# Nanobody contacts on a helix and strand surface of At3g17800

A binder at this site on the Arabidopsis thaliana chloroplastic UV-B-induced protein At3g17800 faces a mixed chemical problem. It must cover hydrophobic side chains on helices and neighbouring strands while accommodating glutamates and exposed backbone groups that are costly to strip of water.

Target sequence: ASSASNDASSGSSPKPIAPLQLQSPAGQFLSQILVSHPHLVPAAVEQQLEQLQTDRDSQGQNKDSASVPGTDIVLYRRIAELKENERRRTLEEILYALVVQKFMEANVSLVPSVSPSSDPSGRVDTWPTKVEKLERLHSPEMYEMIHNHLALILGSRMGDLNSVAQISKLRVGQVYAASVMYGYFLKRVDQRFQLEKTMKILPGGSDESKTSVEQAEGTATYQAAVSSHPEVGAFAGGVSAKGFGSEIKPSRLRSYVMSFDAETLQRYATIRSREAVGIIEKHTEALFGKPEIVITPEGTVDSSKDEQIKISFGGMKRLVLEAVTFGSFLWDVESHVDARYHFVLN

Starting nanobody: EVQLVESGGGLVKPGGSLRLSCAASGFTFSDHAAAWFRQAPGKEREFVSGISSGGETTYADSVKGRFTISRDNAKNSLYLQMNSLRAEDTAVYYCAAYKLGYLSTYDYWGQGTLVTVSS

In silico complex, binder last:
């Protein structure tokens, strides 16, 4: 039997609202609500979190079964591991459902997959290249950083979005995932910046980009911090210090980040929960497919084939903006869920 | 939880044969490439043989023609058939599984099983 949706009542086939298909009972339930009554997803999530809390309270406080002598200690441990794995999967899928719901509230459709179309060109980007909705979802200060991120990825082609490149699908997926991580980092920093700005406790001049731009771009402190955090540099595609300085526009948030020591910067650049990392990987895999791998005679992992795709630079921009937005929403959603059901360990 | 558990190690005379097994649990083994590594006392861990998720095999030169890697995805198991064993094959043999992700390469390792080849 085919699945039903609100669009099915009008006689059209449903399109997937997100590339990752949820597998847990909670995830499947939330998926149905996302399609039929998306405004109810937050309430349904609260119900699922309450159930998780109840399960944890009953399990964690019953040490009597762990102390039963001898015969079932192995079985008890295996049962506990299965329940923990199910809890992790449920949390992953709750996070994903909430991120998808945020995209729906913003009236931005997620790209459902990155695969060649039957169109004669063979291009993968059949989605609209207009990105104004995505751009407006971020504070002006955050968008300054996003613009620089795009400039590093697209280079001189920022002004030639109709041109088409043939590029490794794996590479595009890696850039997408790195851009999700970057969006998560940026949102985390931006929230701190906006709070301090509102409370008027920002370091002197941080919100006045025109007065300190040359110092911020040229200081060894910021470049040393970026260089000492390879994951941040990997997002930028390894652009040299000269290219970095020549293409980077003034940014208030960049100036603010320069007040961070290296430990703080690394902490903010790290995804807090395993569940959030898991969702980034699963979402990106759903978009770009599972890479095929081979083990080399040296014992390292390599891609066994180099699938190439055709994508316009406008399509690439759309993907990167979606990825950054996904990461930004993931930070908010992770924080929201952790406040109601504590699961983040670091 | 992810586990790889090796078995089948033991003492064998030169020229003999031994079959190692590795049981995987806690993840979808069929999605992963898998490999055997070995580490002799005082030496670095070295690659022995690998097999892709699709069955393509790779062998280190030192074992080519003598060892055969195989997998049974229905049983979540990896195997190493070792023939014509030599004293230099003495080592702890480790099972590994790999998945190439978009953020990282994820790898899982067993605790190892000892193979001793001596007269």

All structures and outcomes here are computed predictions, with no affinity measurements behind them. Numbering is sequential along each chain. Every change is in the nanobody, and each variant is compared with the template, the best design so far.

## The helical face and adjoining strands

Initially, Y102 of the nanobody's CDR3 loop lies among target L170, G173, Q174, T284, E285, F288 and P291 and hydrogen-bonds to the G289 backbone. Its neighbour L103 meets target A177, M181, I280 and E281. CDR1, CDR2 and framework F47 face the target strands around I295.

The first variant, A34->Y, A35->T, G50->D, E56->F and Y102->H, ranks far lower. It cannot be placed reliably on the target, so its contacts are unknown. Histidine may fill the tyrosine's site poorly, but added bulk and charge near target I295 could also be responsible.

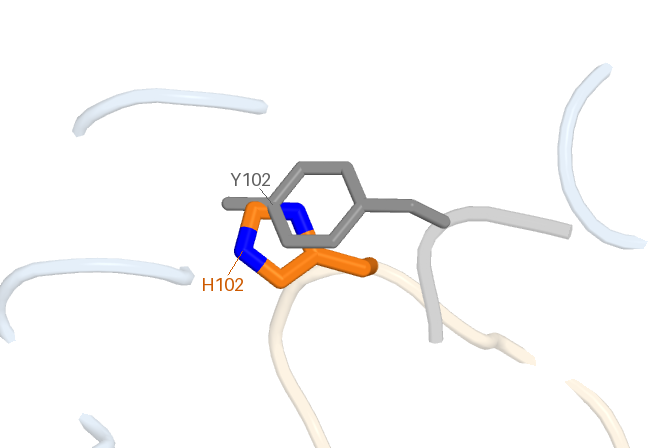
Y102->H, with the old binder laid onto the new pose and no target residue near enough to draw; close-ups show old side chains in gray, new ones in orange and target residues in blue. Dashes in these pictures mark polar contacts in a single prediction; only those that persist from model to model count as bonds in the text.

Together, A33->V, E56->V, T58->Q and Y98->I are predicted to be harmless but bring no gain, so the template stays. In CDR1, V33 retains alanine's contacts with target I293 and I295. Q58 loses the hydrogen bond to the target I295 backbone, and I98 keeps target V301 but not I295. New contacts elsewhere, including S52 against target V294, may compensate.

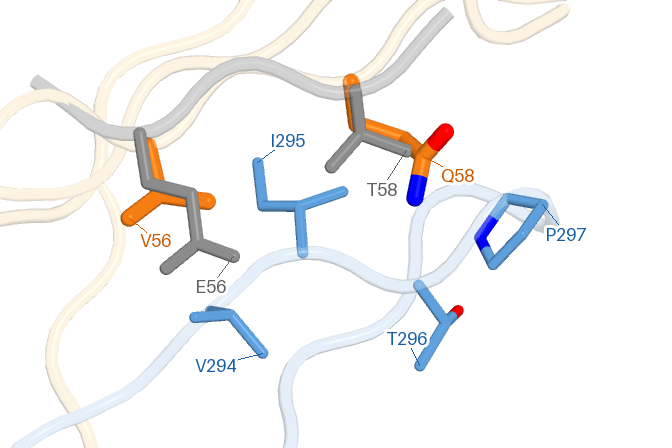
T58->Q and E56->V beside target V294, I295, T296 and P297.

The variant carrying H32->Y, A35->R, E56->S, L103->M and Y108->H ranks higher and becomes the template. Where alanine only grazes target I295, R35 in CDR1 rests against it and hydrogen-bonds to the target G299 backbone. Arginine's long aliphatic stem and polar tip plausibly suit this mixed surface. M103 exchanges target A177 for V277, and the other changed residues make no lasting contact. No single change can be credited.

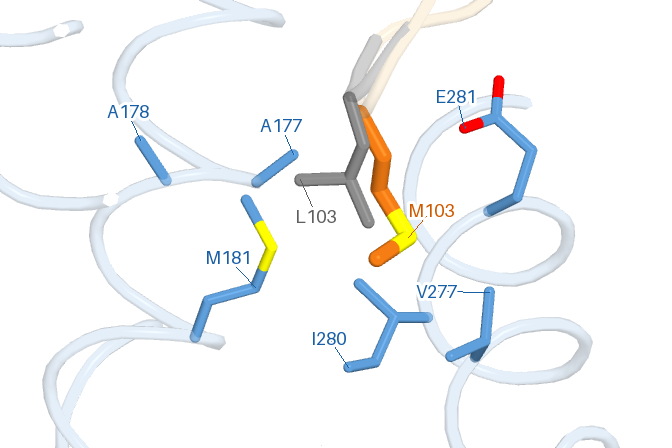
L103->M among target A177, A178, M181, V277, I280 and E281.

With A34->F, S52->L and Y102->W, the rank is essentially unchanged and the template is retained. W102 preserves the tyrosine's contacts, suggesting room for a larger aromatic ring, and L52 in CDR2 reaches target I293 and I295. Any benefit may be offset by loss of the salt bridge from K99 to target E285.

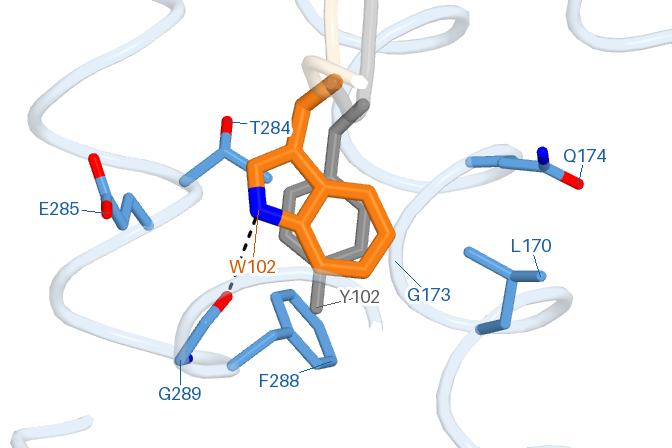
Y102->W among target L170, G173, Q174, T284, E285, F288 and G289.

Combining A33->W, I51->Y, T58->E and Y102->K is predicted to be very harmful. No dependable binding geometry emerges. Lysine would put a flexible, charged chain where a broad ring covers the helices, although crowding or charge near target I295 is another possible cause.

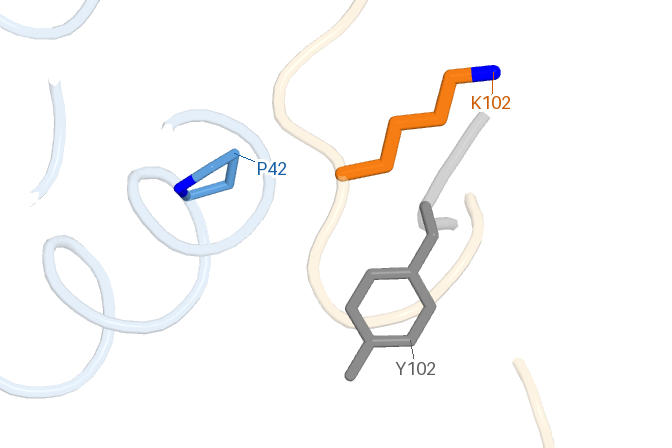
Y102->K, with the old binder laid onto the new pose and target P42 drawn.

## CDR3 and the target glutamates

The changes S52->T, K99->R, M103->L and T105->E give a variant that is superior by the score, and all are carried forward. T52 sits against target I295, which serine only brushes, perhaps through its added methyl group. R99 maintains the salt bridge to target E285. L103 regains target A177 and leaves V277, while E105 has no stable partner. Closer hydrophobic fit is a plausible explanation, but the contributions are not separated.

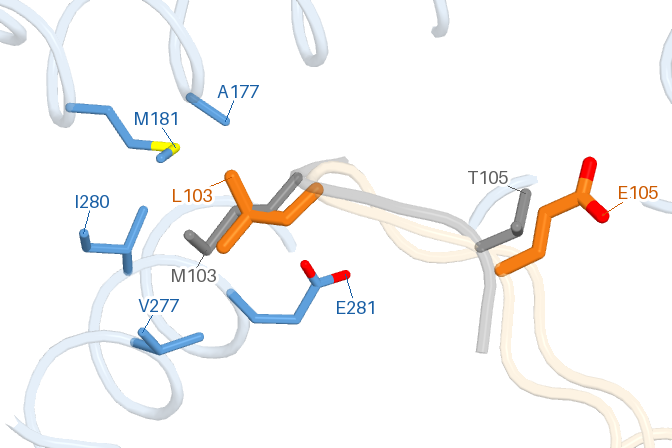
M103->L and T105->E with target A177, M181, V277, I280 and E281.

A97->T with E105->Y leaves the rank about level and is not adopted. Neither CDR3 position engages the target steadily before or after, consistent with their tolerance of different side chains.

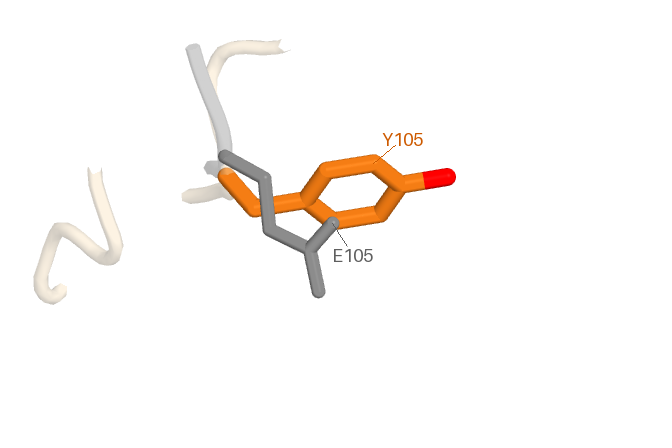
E105->Y, with no target residue near enough to draw.

A variant with S30->E, A34->F, R99->H, G101->T and Y102->H is far inferior by the score. Its position on the target is uncertain. Mostly neutral histidine would be a poor substitute for R99 opposite target E285, and it offers less surface than Y102. Every variant so far that lacks a reliable pose has histidine or lysine at 102, which implicates that position without isolating it.

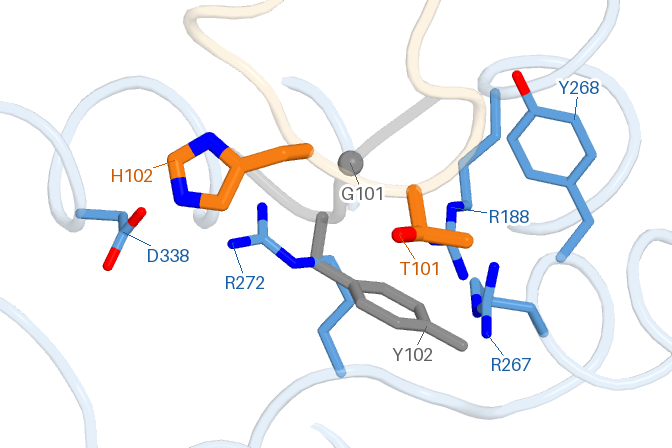
Y102->H and G101->T, with the old binder laid onto the new pose and target R188, R267, Y268, R272 and D338 drawn.

Pairing L100->I with E105->T is predicted to be slightly harmful. I100 keeps target P291 and I293 but loses L170, and nanobody Y98 parts from target I293. Position 105 stays free of steady contact, so the likelier cause is that isoleucine, branching nearer the backbone, spans this patch less well.

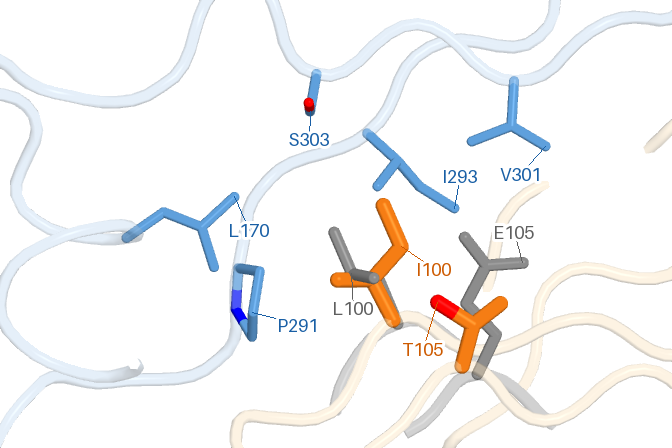
L100->I and E105->T with target L170, P291, I293, V301 and S303.

The combination S53->N, G54->S, A97->T, G101->T and E105->T ranks slightly higher and becomes the template. T101 lies against target E281 and hydrogen-bonds to it, whereas glycine hardly reaches it. However, the backbones of nanobody Y102 and L103 lose their bonds to that glutamate, which may limit the gain. N53 only skims target K290, and the other changed residues have no steady partner.

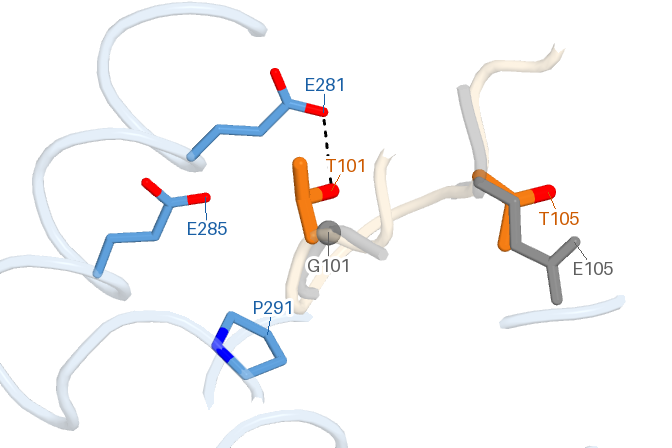
G101->T and E105->T with target E281, E285 and P291.

## The strand backbone and hydrophobic patches

Introducing R35->L, N53->S and S54->G lowers the rank slightly. L35 still covers target I295, but its side chain cannot hydrogen-bond to the G299 backbone. That loss may outweigh new contacts from T58 to target T296 and P297, although the CDR2 reversions, which remove a faint contact with target K290, could contribute.

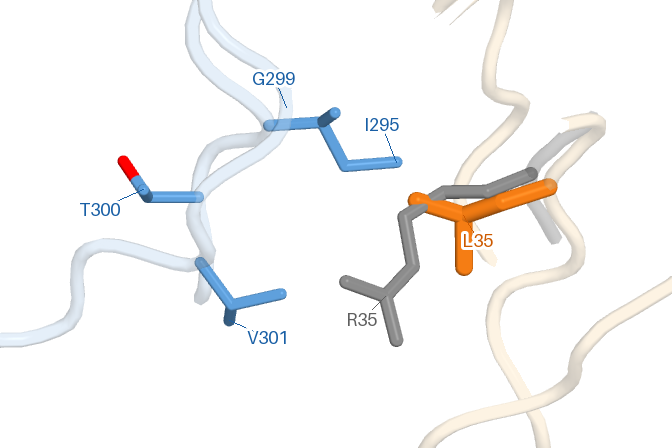
R35->L beside target I295, G299, T300 and V301.

On its own, L100->Y is predicted to be harmful. Tyrosine retains target L170, P291 and I293 and even adds a hydrogen bond to Q174. Elsewhere, the framework gains bonds to target R78, while Y98 loses target I293 and L103 loses target I280. The ring may displace its neighbours, but the contacts do not clearly explain the result.

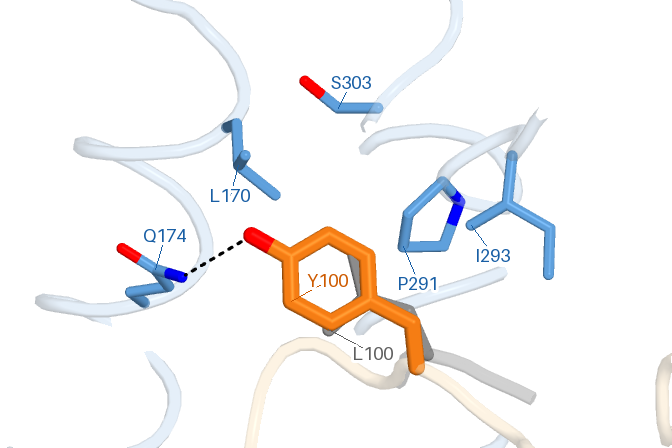
L100->Y among target L170, Q174, P291, I293 and S303.

The single change L103->F is neutral by the score and is not kept. Phenylalanine holds leucine's contacts and extends to target I271 and V277. Meanwhile, D31 loses its salt bridge to target K290 and L100 loses target L170, possibly cancelling the benefit of the extra coverage.

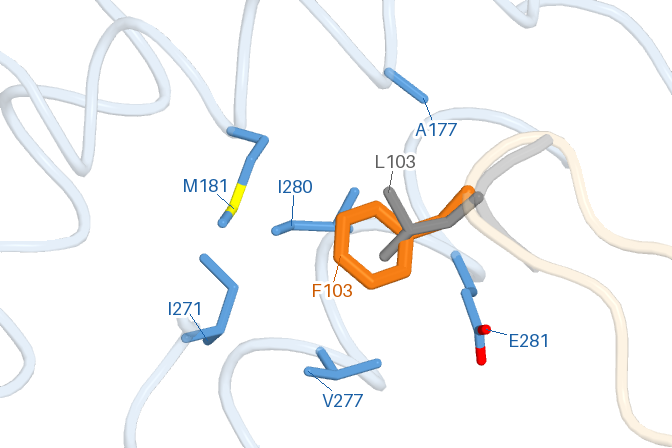
L103->F among target A177, M181, I271, V277, I280 and E281.

N53->S, G54->S and Y98->F together rank alongside the template, which remains in place. F98 contacts target I293 and V301 just as tyrosine does, so the hydroxyl appears dispensable. Tolerance of the same CDR2 reversions here also points to R35->L as the likelier source of the earlier slight decline.

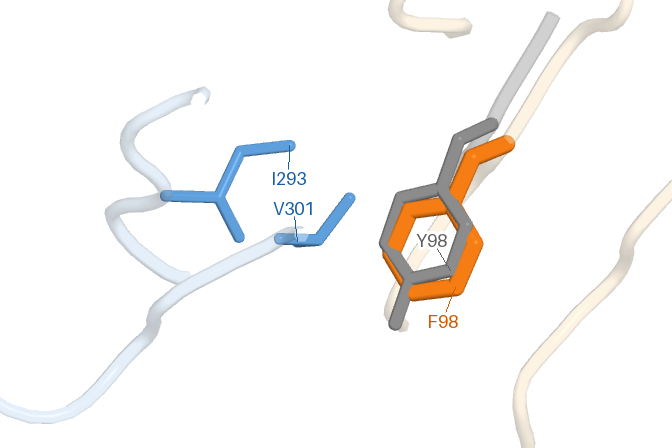
Y98->F beside target I293 and V301.

## The interface as a whole

The best design is the template established by S53->N, G54->S, A97->T, G101->T and E105->T. It also inherits H32->Y, A35->R, S52->T, E56->S, K99->R and Y108->H. It ranks far above the starting nanobody, and its interface is predicted with confidence.

Final sequence: EVQLVESGGGLVKPGGSLRLSCAASGFTFSDYAARWFRQAPGKEREFVSGITNSGSTTYADSVKGRFTISRDNAKNSLYLQMNSLRAEDTAVYYCATYRLTYLSTYDHWGQGTLVTVSS

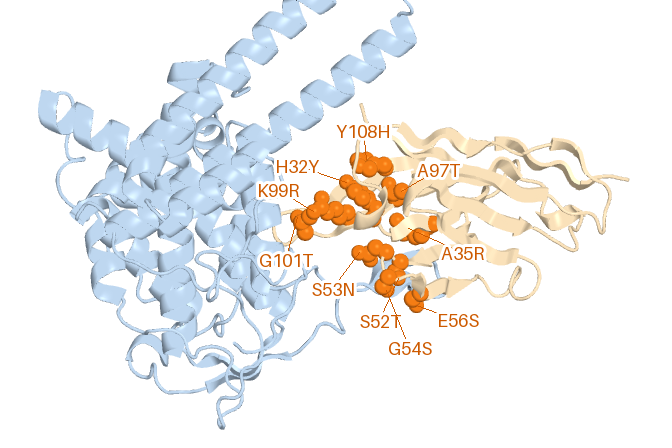
The final complex, with the target pale blue, the binder pale orange and side chains that differ from the start as orange spheres.

On the helical face, the predictions favor a large aromatic residue at nanobody position 102, either tyrosine or tryptophan. Beside it, they favor leucine at 100 and a hydrophobic side chain at 103, where leucine and phenylalanine rank alike. Polar partners meet the surrounding charges: R99 pairs with target E285, D31 with target K290, and T101 and Y106 with target E281.

Along the strands, the favored design surrounds target I295 with nanobody R35, F47, T52 and T58, with R35 and T58 also bonding to the target backbone. An aromatic ring at nanobody position 98 covers target I293 and V301.

The predictions argue against tyrosine at 100 and, less firmly because the changes come in groups, against histidine or lysine at 102, isoleucine at 100 and leucine at 35. An added contact is best judged together with those lost around it.